# A nanobody against a Streptomycetaceae monooxygenase

The target is a protein from the Streptomycetaceae annotated as an antibiotic biosynthesis monooxygenase, and the binder is a 125-residue nanobody. All structures and binding outcomes here come from computation, not measurement.

Target sequence: MSVQATNTFHTKPGRAGELISTLRRVLPDTLTHGGCEEIRLWRDQDDEDRVVSITRWTTRGDYESYLTWREGTGDTAMFRELLTEDMEVRYYDEVFTAEA

Starting nanobody: QVQLQESGGGLVQAGGSLRLSCAASGRTDSILVVGWFRQAPGKEREFVATIFSDLLFTYYTDSVKGRFTISRDNAKNTVYLQMNSLKPDDTAVYYCAALTGGGPRPTEADGYDYWGQGTQVTVSS

Structure prediction before any mutation:
Amino acid sequence: MSVQATNTFHTKPGRAGELISTLRRVLPDTLTHGGCEEIRLWRDQDDEDRVVSITRWTTRGDYESYLTWREGTGDTAMFRELLTEDMEVRYYDEVFTAEA
Amino acid sequence: QVQLQESGGGLVQAGGSLRLSCAASGRTDSILVVGWFRQAPGKEREFVATIFSDLLFTYYTDSVKGRFTISRDNAKNTVYLQMNSLKPDDTAVYYCAALTGGGPRPTEADGYDYWGQGTQVTVSS
């Protein structure tokens, strides 16, 4: 069963646009890394400095392997300057789906 | 080449605190992830906590979550493990390790390329 991973980013005031620009550039190649099934990037409507990536993976291990791979590319080196705290990652199993 | 040296271990009463340090030297710019692992007598080495350099991720094994905090001082090339509310079950040799090649899971020891010599933590009842 697929795993949903959420990754919450908290940027410095006024810096979310820079984070989003970076993520738009680097996230698409994530789909070529083993196990990635879908990528969505969302910005909080009430806190413009809060951004969430929501991704689906074949396994949790695929996502964790991807994270060390991404670290090794250097693509996200500027995150230290943009973020105010550690990224929060959570993993979810689907419990129930209702569709229109 | 990366060298790692742990310090800060010792004997402490249950409920107490210790702060472990992992000082890195050599090619520290090649370090992607630092992890803490521990090994109790007669047991396999187990994952404790990890911290990423750029992505600012931290991971903790469930048994230490809320009690242990991993952090980093980049100016000193040192990673810390603050251990609060210590329990006898936390007794182990604690190792720091560095992952320098991307792809391995950060919770698995086999992916880490460089290891310290270990520091003993003993928690008495």

Numbering is sequential along each chain, not by an antibody scheme. The target site runs from the helix bearing Glu64, Thr68 and Glu71, through a short helix with Phe79 and Arg80, to Met87 and Val89. The nanobody meets it mainly with its CDR2 and CDR3 loops. Each variant is made from the current lead, initially the starting design, and compared with it.

## The CDR2 edge and the helix face

Serine 53 to glutamate changes a CDR2 residue whose backbone hydrogen-bonds to target Glu71 and Arg80. The variant scores level with the current lead and is not kept. Glu53 retains both bonds and adds a salt bridge to Arg80, a gain perhaps offset by bringing negative charge near Glu71.

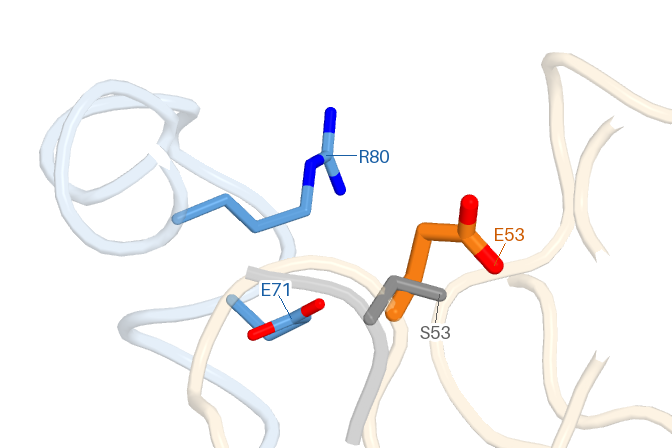
Serine 53 to glutamate beside Glu71 and Arg80, with the old side chain gray, the new one orange and target residues blue. Here and below, any dashes link polar atoms that lie close in one sampled model; some don't hold up in repeat predictions, and the text doesn't count them.

In CDR3, arginine 105 to histidine replaces a side chain that lies against target Gly61, Glu64 and Ser65 and forms a salt bridge with Glu64. This is predicted to weaken binding. His105 offers Glu64 only a hydrogen bond and misses Ser65, while binder Leu56 and Gly103 also lose contacts. Arginine's reach and charge probably both matter.

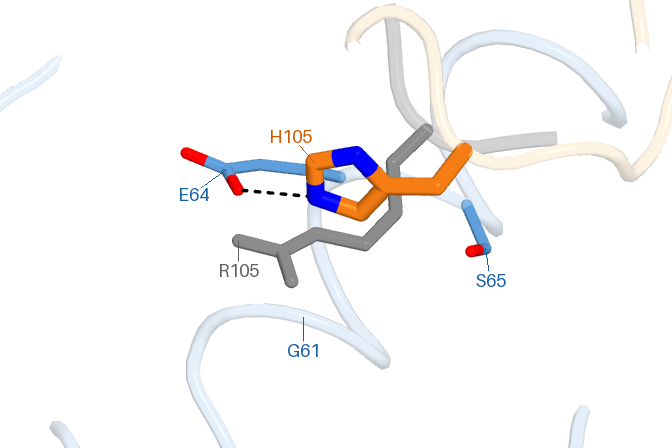
Arginine 105 to histidine, with target Gly61, Glu64 and Ser65.

Leucine 99 to aspartate alters a CDR3 residue resting on target Thr68. The mutation is predicted to be severely damaging. No reliable bound arrangement emerges, plausibly because a charged group is costly to bury where a hydrocarbon sat.

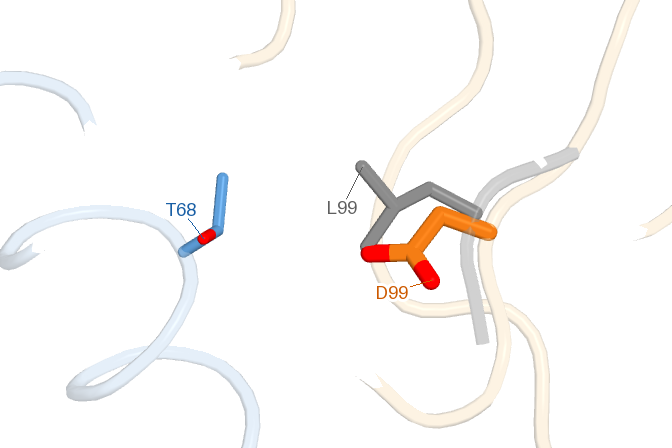
Leucine 99 to aspartate, overlaid on the earlier pose near target Thr68.

Leucine 32 to phenylalanine, in CDR1, comes with proline 104 to glutamine. Leu32 touches target Glu71 and Gly72, and the Pro104 backbone bonds to target Thr68. The pair scores far below the current lead. Both positions keep their contacts, and only the bond from binder Gly103 to target Ser65 disappears, which hardly explains so large a drop.

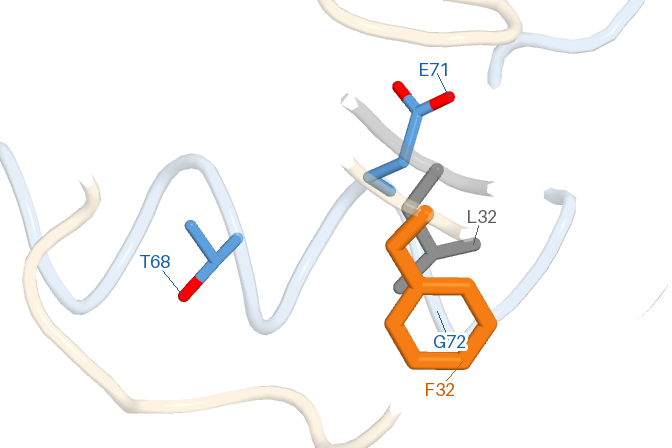
Leucine 32 to phenylalanine, with target Thr68, Glu71 and Gly72.

Glycine 103 to alanine is paired with proline 106 to threonine. The Gly103 backbone bonds to target Ser65 and Thr68, while Pro106 leans on Glu64 and Thr68. Predicted binding weakens sharply, and the model cannot place the nanobody with confidence. The loop may need a shape only glycine adopts easily, though neither mutation is tested alone.

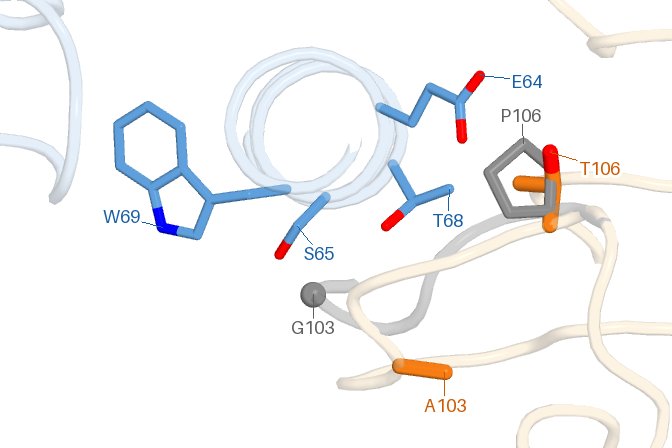
Glycine 103 to alanine and proline 106 to threonine, overlaid on the earlier pose by target Glu64, Ser65, Thr68 and Trp69.

Threonine 58 to arginine, at a CDR2 position that only grazes target Asp86, accompanies proline 106 to glutamine, at the contact with target Glu64 and Thr68. This variant is superior by the score and becomes the current lead. Arg58 forms a salt bridge with Asp86, whereas Gln106 makes only slight contact. The new charge pair is a plausible cause, but the two effects cannot be separated.

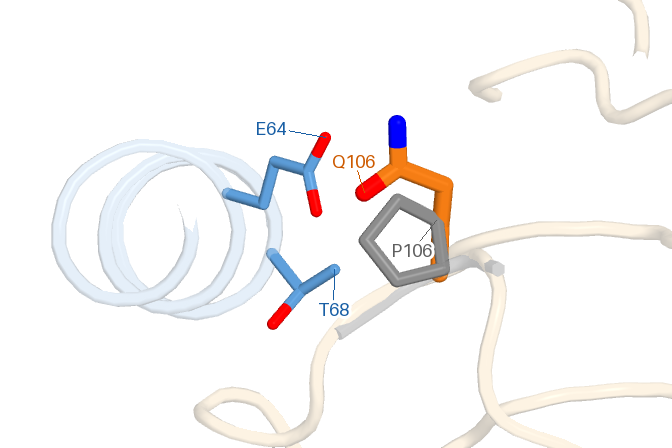
Proline 106 to glutamine, with target Glu64 and Thr68.

Leucine 99 to tyrosine and arginine 105 to lysine change the binder's contact with target Thr68 and its salt bridge to target Glu64. Together they are predicted to weaken binding greatly, leaving no dependable pose. Tyrosine may be too bulky, or lysine may keep the charge without reproducing arginine's broad hydrogen-bonding tip.

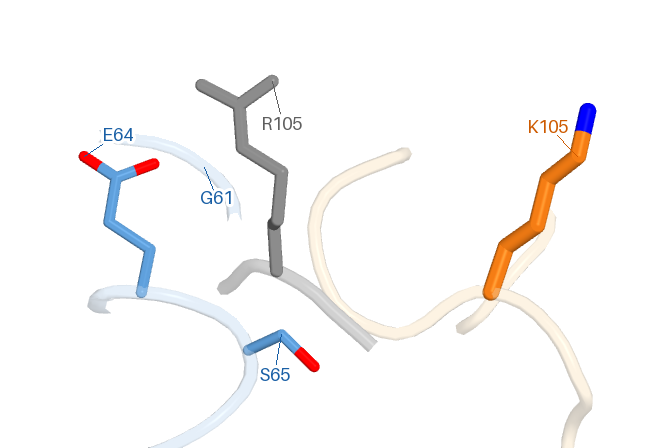
Arginine 105 to lysine, overlaid on the earlier pose by target Gly61, Glu64 and Ser65.

## The hydrophobic patch and its rim

Phenylalanine 57 to methionine swaps the CDR2 ring that covers target Leu67, Met87 and Val89. It is predicted to be tolerated, with no real gain, so Phe57 stays. Met57 reaches the same residues and binder Leu55 picks up packing nearby, suggesting that hydrophobic bulk matters more than aromaticity.

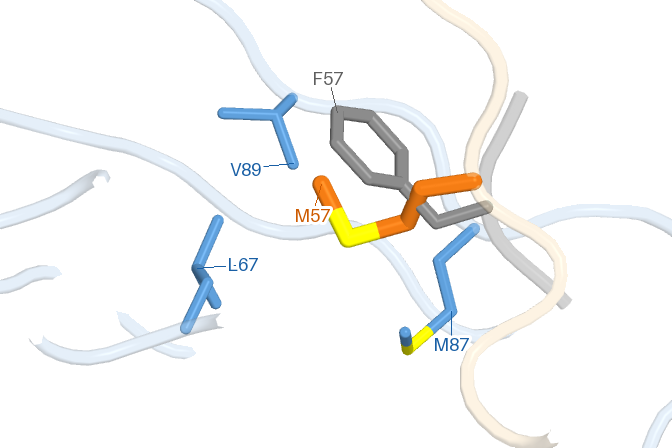
Phenylalanine 57 to methionine, with target Leu67, Met87 and Val89.

Tyrosine 59 to leucine is combined with arginine 105 to asparagine. In the current lead, Tyr59 hydrogen-bonds to target Arg60 and Arg105 pairs with target Glu64. The result is inferior by the score. Leu59 merely brushes Glu64, and Asn105 hydrogen-bonds to Glu64 and Ser65 without a salt bridge. Losing that charge pair would fit the histidine result, although Leu59 may contribute.

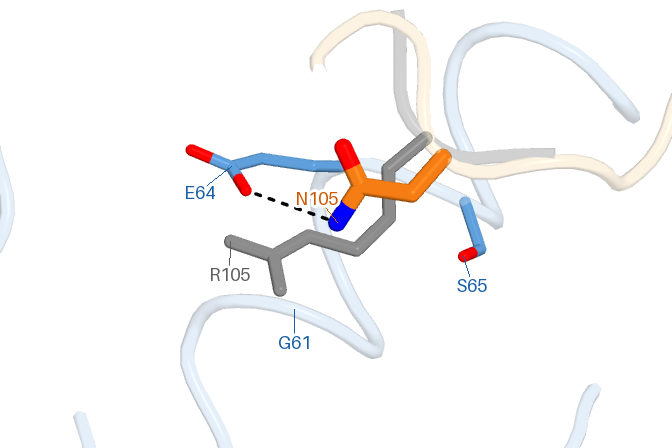
Arginine 105 to asparagine, with target Gly61, Glu64 and Ser65.

Leucine 55 to histidine replaces a side chain nestled against target Thr76, Phe79 and Met87, on a backbone bonded to target Glu71. The variant scores far below the current lead. Its placement becomes uncertain, probably because a rigid, polar ring suits this largely nonpolar spot poorly.

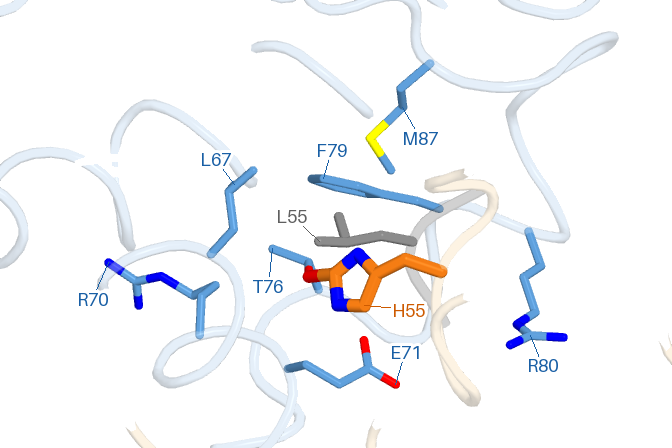
Leucine 55 to histidine, with target Leu67, Arg70, Glu71, Thr76, Phe79, Arg80 and Met87.

Next door, aspartate 54 to leucine changes a residue that touches target Ala77 and bonds through its backbone to target Glu71, whose negative charge lies close to its own. The mutation is predicted to strengthen binding and joins the current lead. Leu54 keeps the backbone bond and packs against Glu71, Gly74 and Ala77, while binder Thr107 gains a hydrogen bond to target Glu64. Relief of repulsion and added packing likely both help.

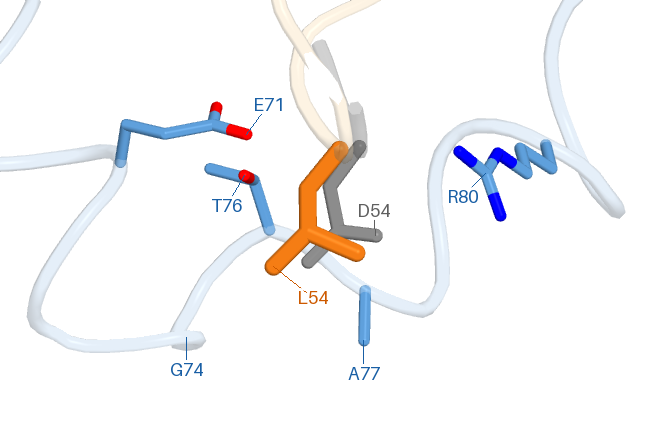
Aspartate 54 to leucine, with target Glu71, Gly74, Thr76, Ala77 and Arg80.

## The CDR3 glycines and the CDR2 flanks

Glycine 101 to glutamine adds a side chain at a CDR3 position with no lasting target contact. Predicted binding is essentially unchanged, and glycine stays. Gln101 finds no steady partner either, which probably explains the indifference.

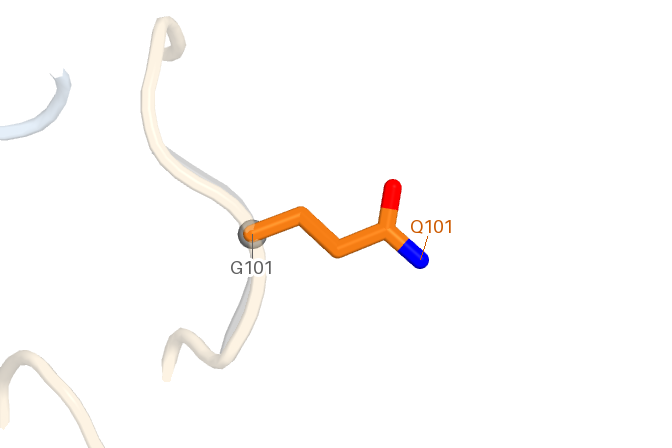
Glycine 101 to glutamine, with no target residue near enough to draw.

Leucine 55 to arginine, at the contact with target Thr76, Phe79 and Met87, comes with glycine 102 to aspartate, which modifies a residue skimming target Thr68 and Trp69. The combination is predicted to be highly damaging, and no convincing complex forms in the model. A charge in the nonpolar site would echo histidine at 55, but Asp102 could also be responsible.

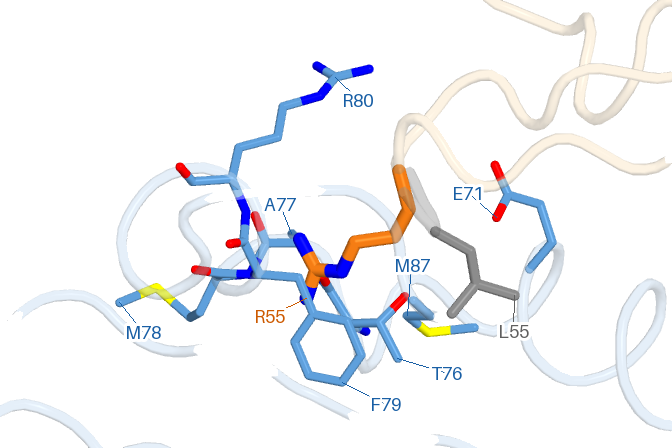
Leucine 55 to arginine, overlaid on the earlier pose by target Glu71, Thr76, Ala77, Met78, Phe79, Arg80 and Met87.

Tyrosine 59 to valine removes the group that bonds to target Arg60, and alanine 109 to proline changes a CDR3 residue with no steady target contact. The variant scores above the current lead and replaces it. Neither new residue engages the target consistently, and binder residues 105 to 107 shed some contacts, so the interface does not explain the gain. Proline may stiffen the loop, but that is conjecture.

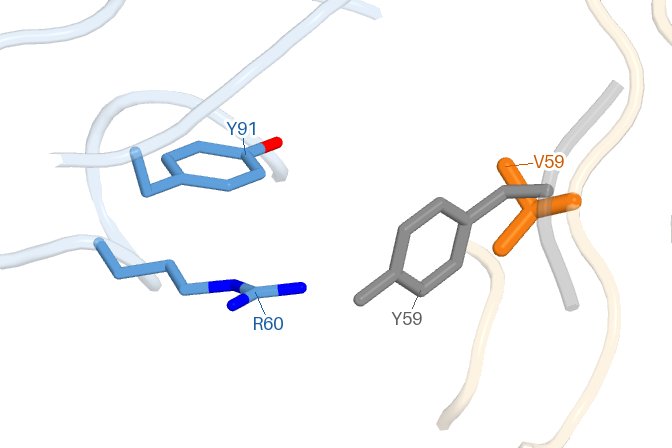
Tyrosine 59 to valine, with target Arg60 and Tyr91.

Leucine 54 to alanine trims the side chain lying on target Glu71, Gly74 and Ala77, while glycine 102 to serine enlarges the residue near target Thr68 and Trp69. The pair is far inferior by the score. Ala54 keeps only its backbone bond, and Ser102 touches Trp69. Lost packing, a strained CDR3 or both could account for this.

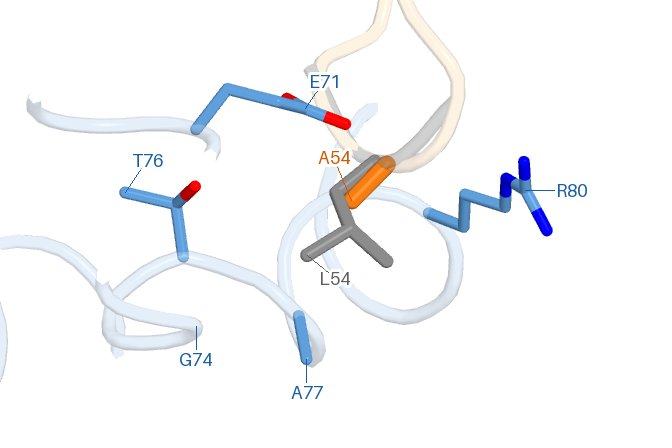
Leucine 54 to alanine, with target Glu71, Gly74, Thr76, Ala77 and Arg80.

Leucine 54 to phenylalanine, at that same contact, is paired with arginine 58 to serine, at the salt bridge and backbone bond to target Asp86. Binding is predicted to weaken drastically, with no trustworthy pose. Serine cannot supply the charge pair and the ring may crowd its site, but their shares are unknown.

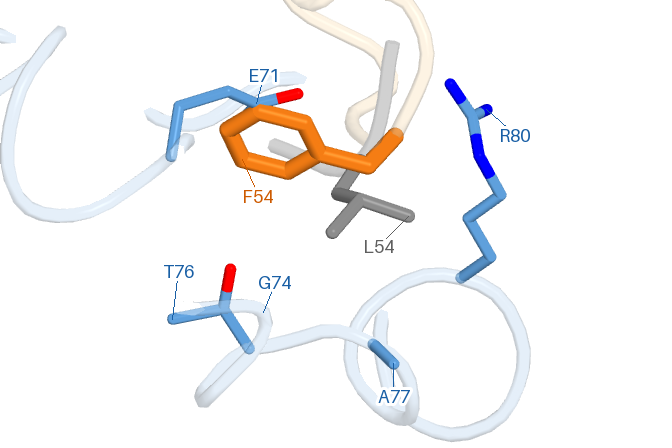
Leucine 54 to phenylalanine, overlaid on the earlier pose by target Glu71, Gly74, Thr76, Ala77 and Arg80.

Glycine 102 to valine puts a branched side chain where the binder only lightly meets target Thr68 and Trp69. It scores below the current lead. Val102 packs against both residues, so the extra contact apparently does not repay a loss of room or backbone freedom. This also fits the variants carrying aspartate and serine here.

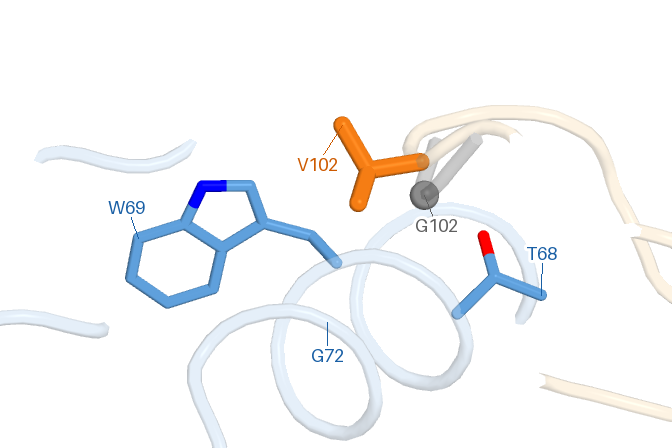
Glycine 102 to valine, with target Thr68, Trp69 and Gly72.

## What the target asks of a binder

The best design carries aspartate 54 to leucine, threonine 58 to arginine, tyrosine 59 to valine, proline 106 to glutamine and alanine 109 to proline. It scores far above the start, and its predicted interface is confident.

Final nanobody: QVQLQESGGGLVQAGGSLRLSCAASGRTDSILVVGWFRQAPGKEREFVATIFSLLLFRVYTDSVKGRFTISRDNAKNTVYLQMNSLKPDDTAVYYCAALTGGGPRQTEPDGYDYWGQGTQVTVSS

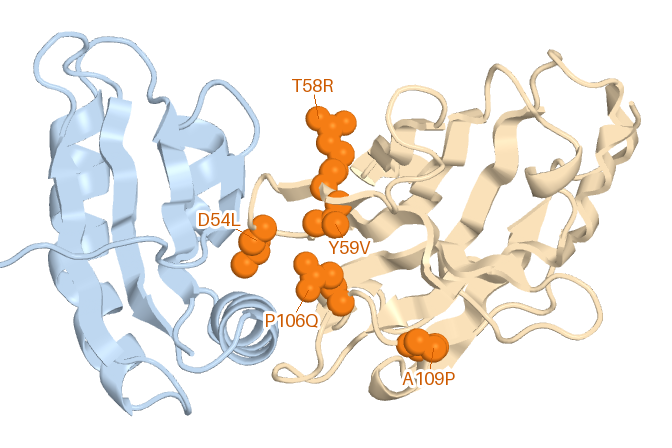
The final complex, with the target pale blue, the binder pale orange and side chains that differ from the start as orange spheres.

The predictions favor a hydrophobic CDR2: leucine at 54 against target Glu71, Gly74 and Ala77, leucine at 55 against Phe79 and Met87, and phenylalanine or methionine at 57 over Leu67, Met87 and Val89. Binder Phe52 and Leu56, never varied, complete this surface, and Leu56 pairs backbone to backbone with target Met87.

On either side, they favor binder arginines facing target acids, Arg105 with Glu64 and Arg58 with Asp86, though the latter is never tested alone. Along the target helix around Thr68, they favor keeping binder Leu99 and Gly102 and, on evidence from paired mutations only, Leu32, Gly103 and Pro104.

They disfavor polar or charged side chains at binder positions 55 and 99, an acid at 54 beside target Glu71, and added bulk at 102. A new salt bridge or extra packing does not by itself ensure stronger predicted binding.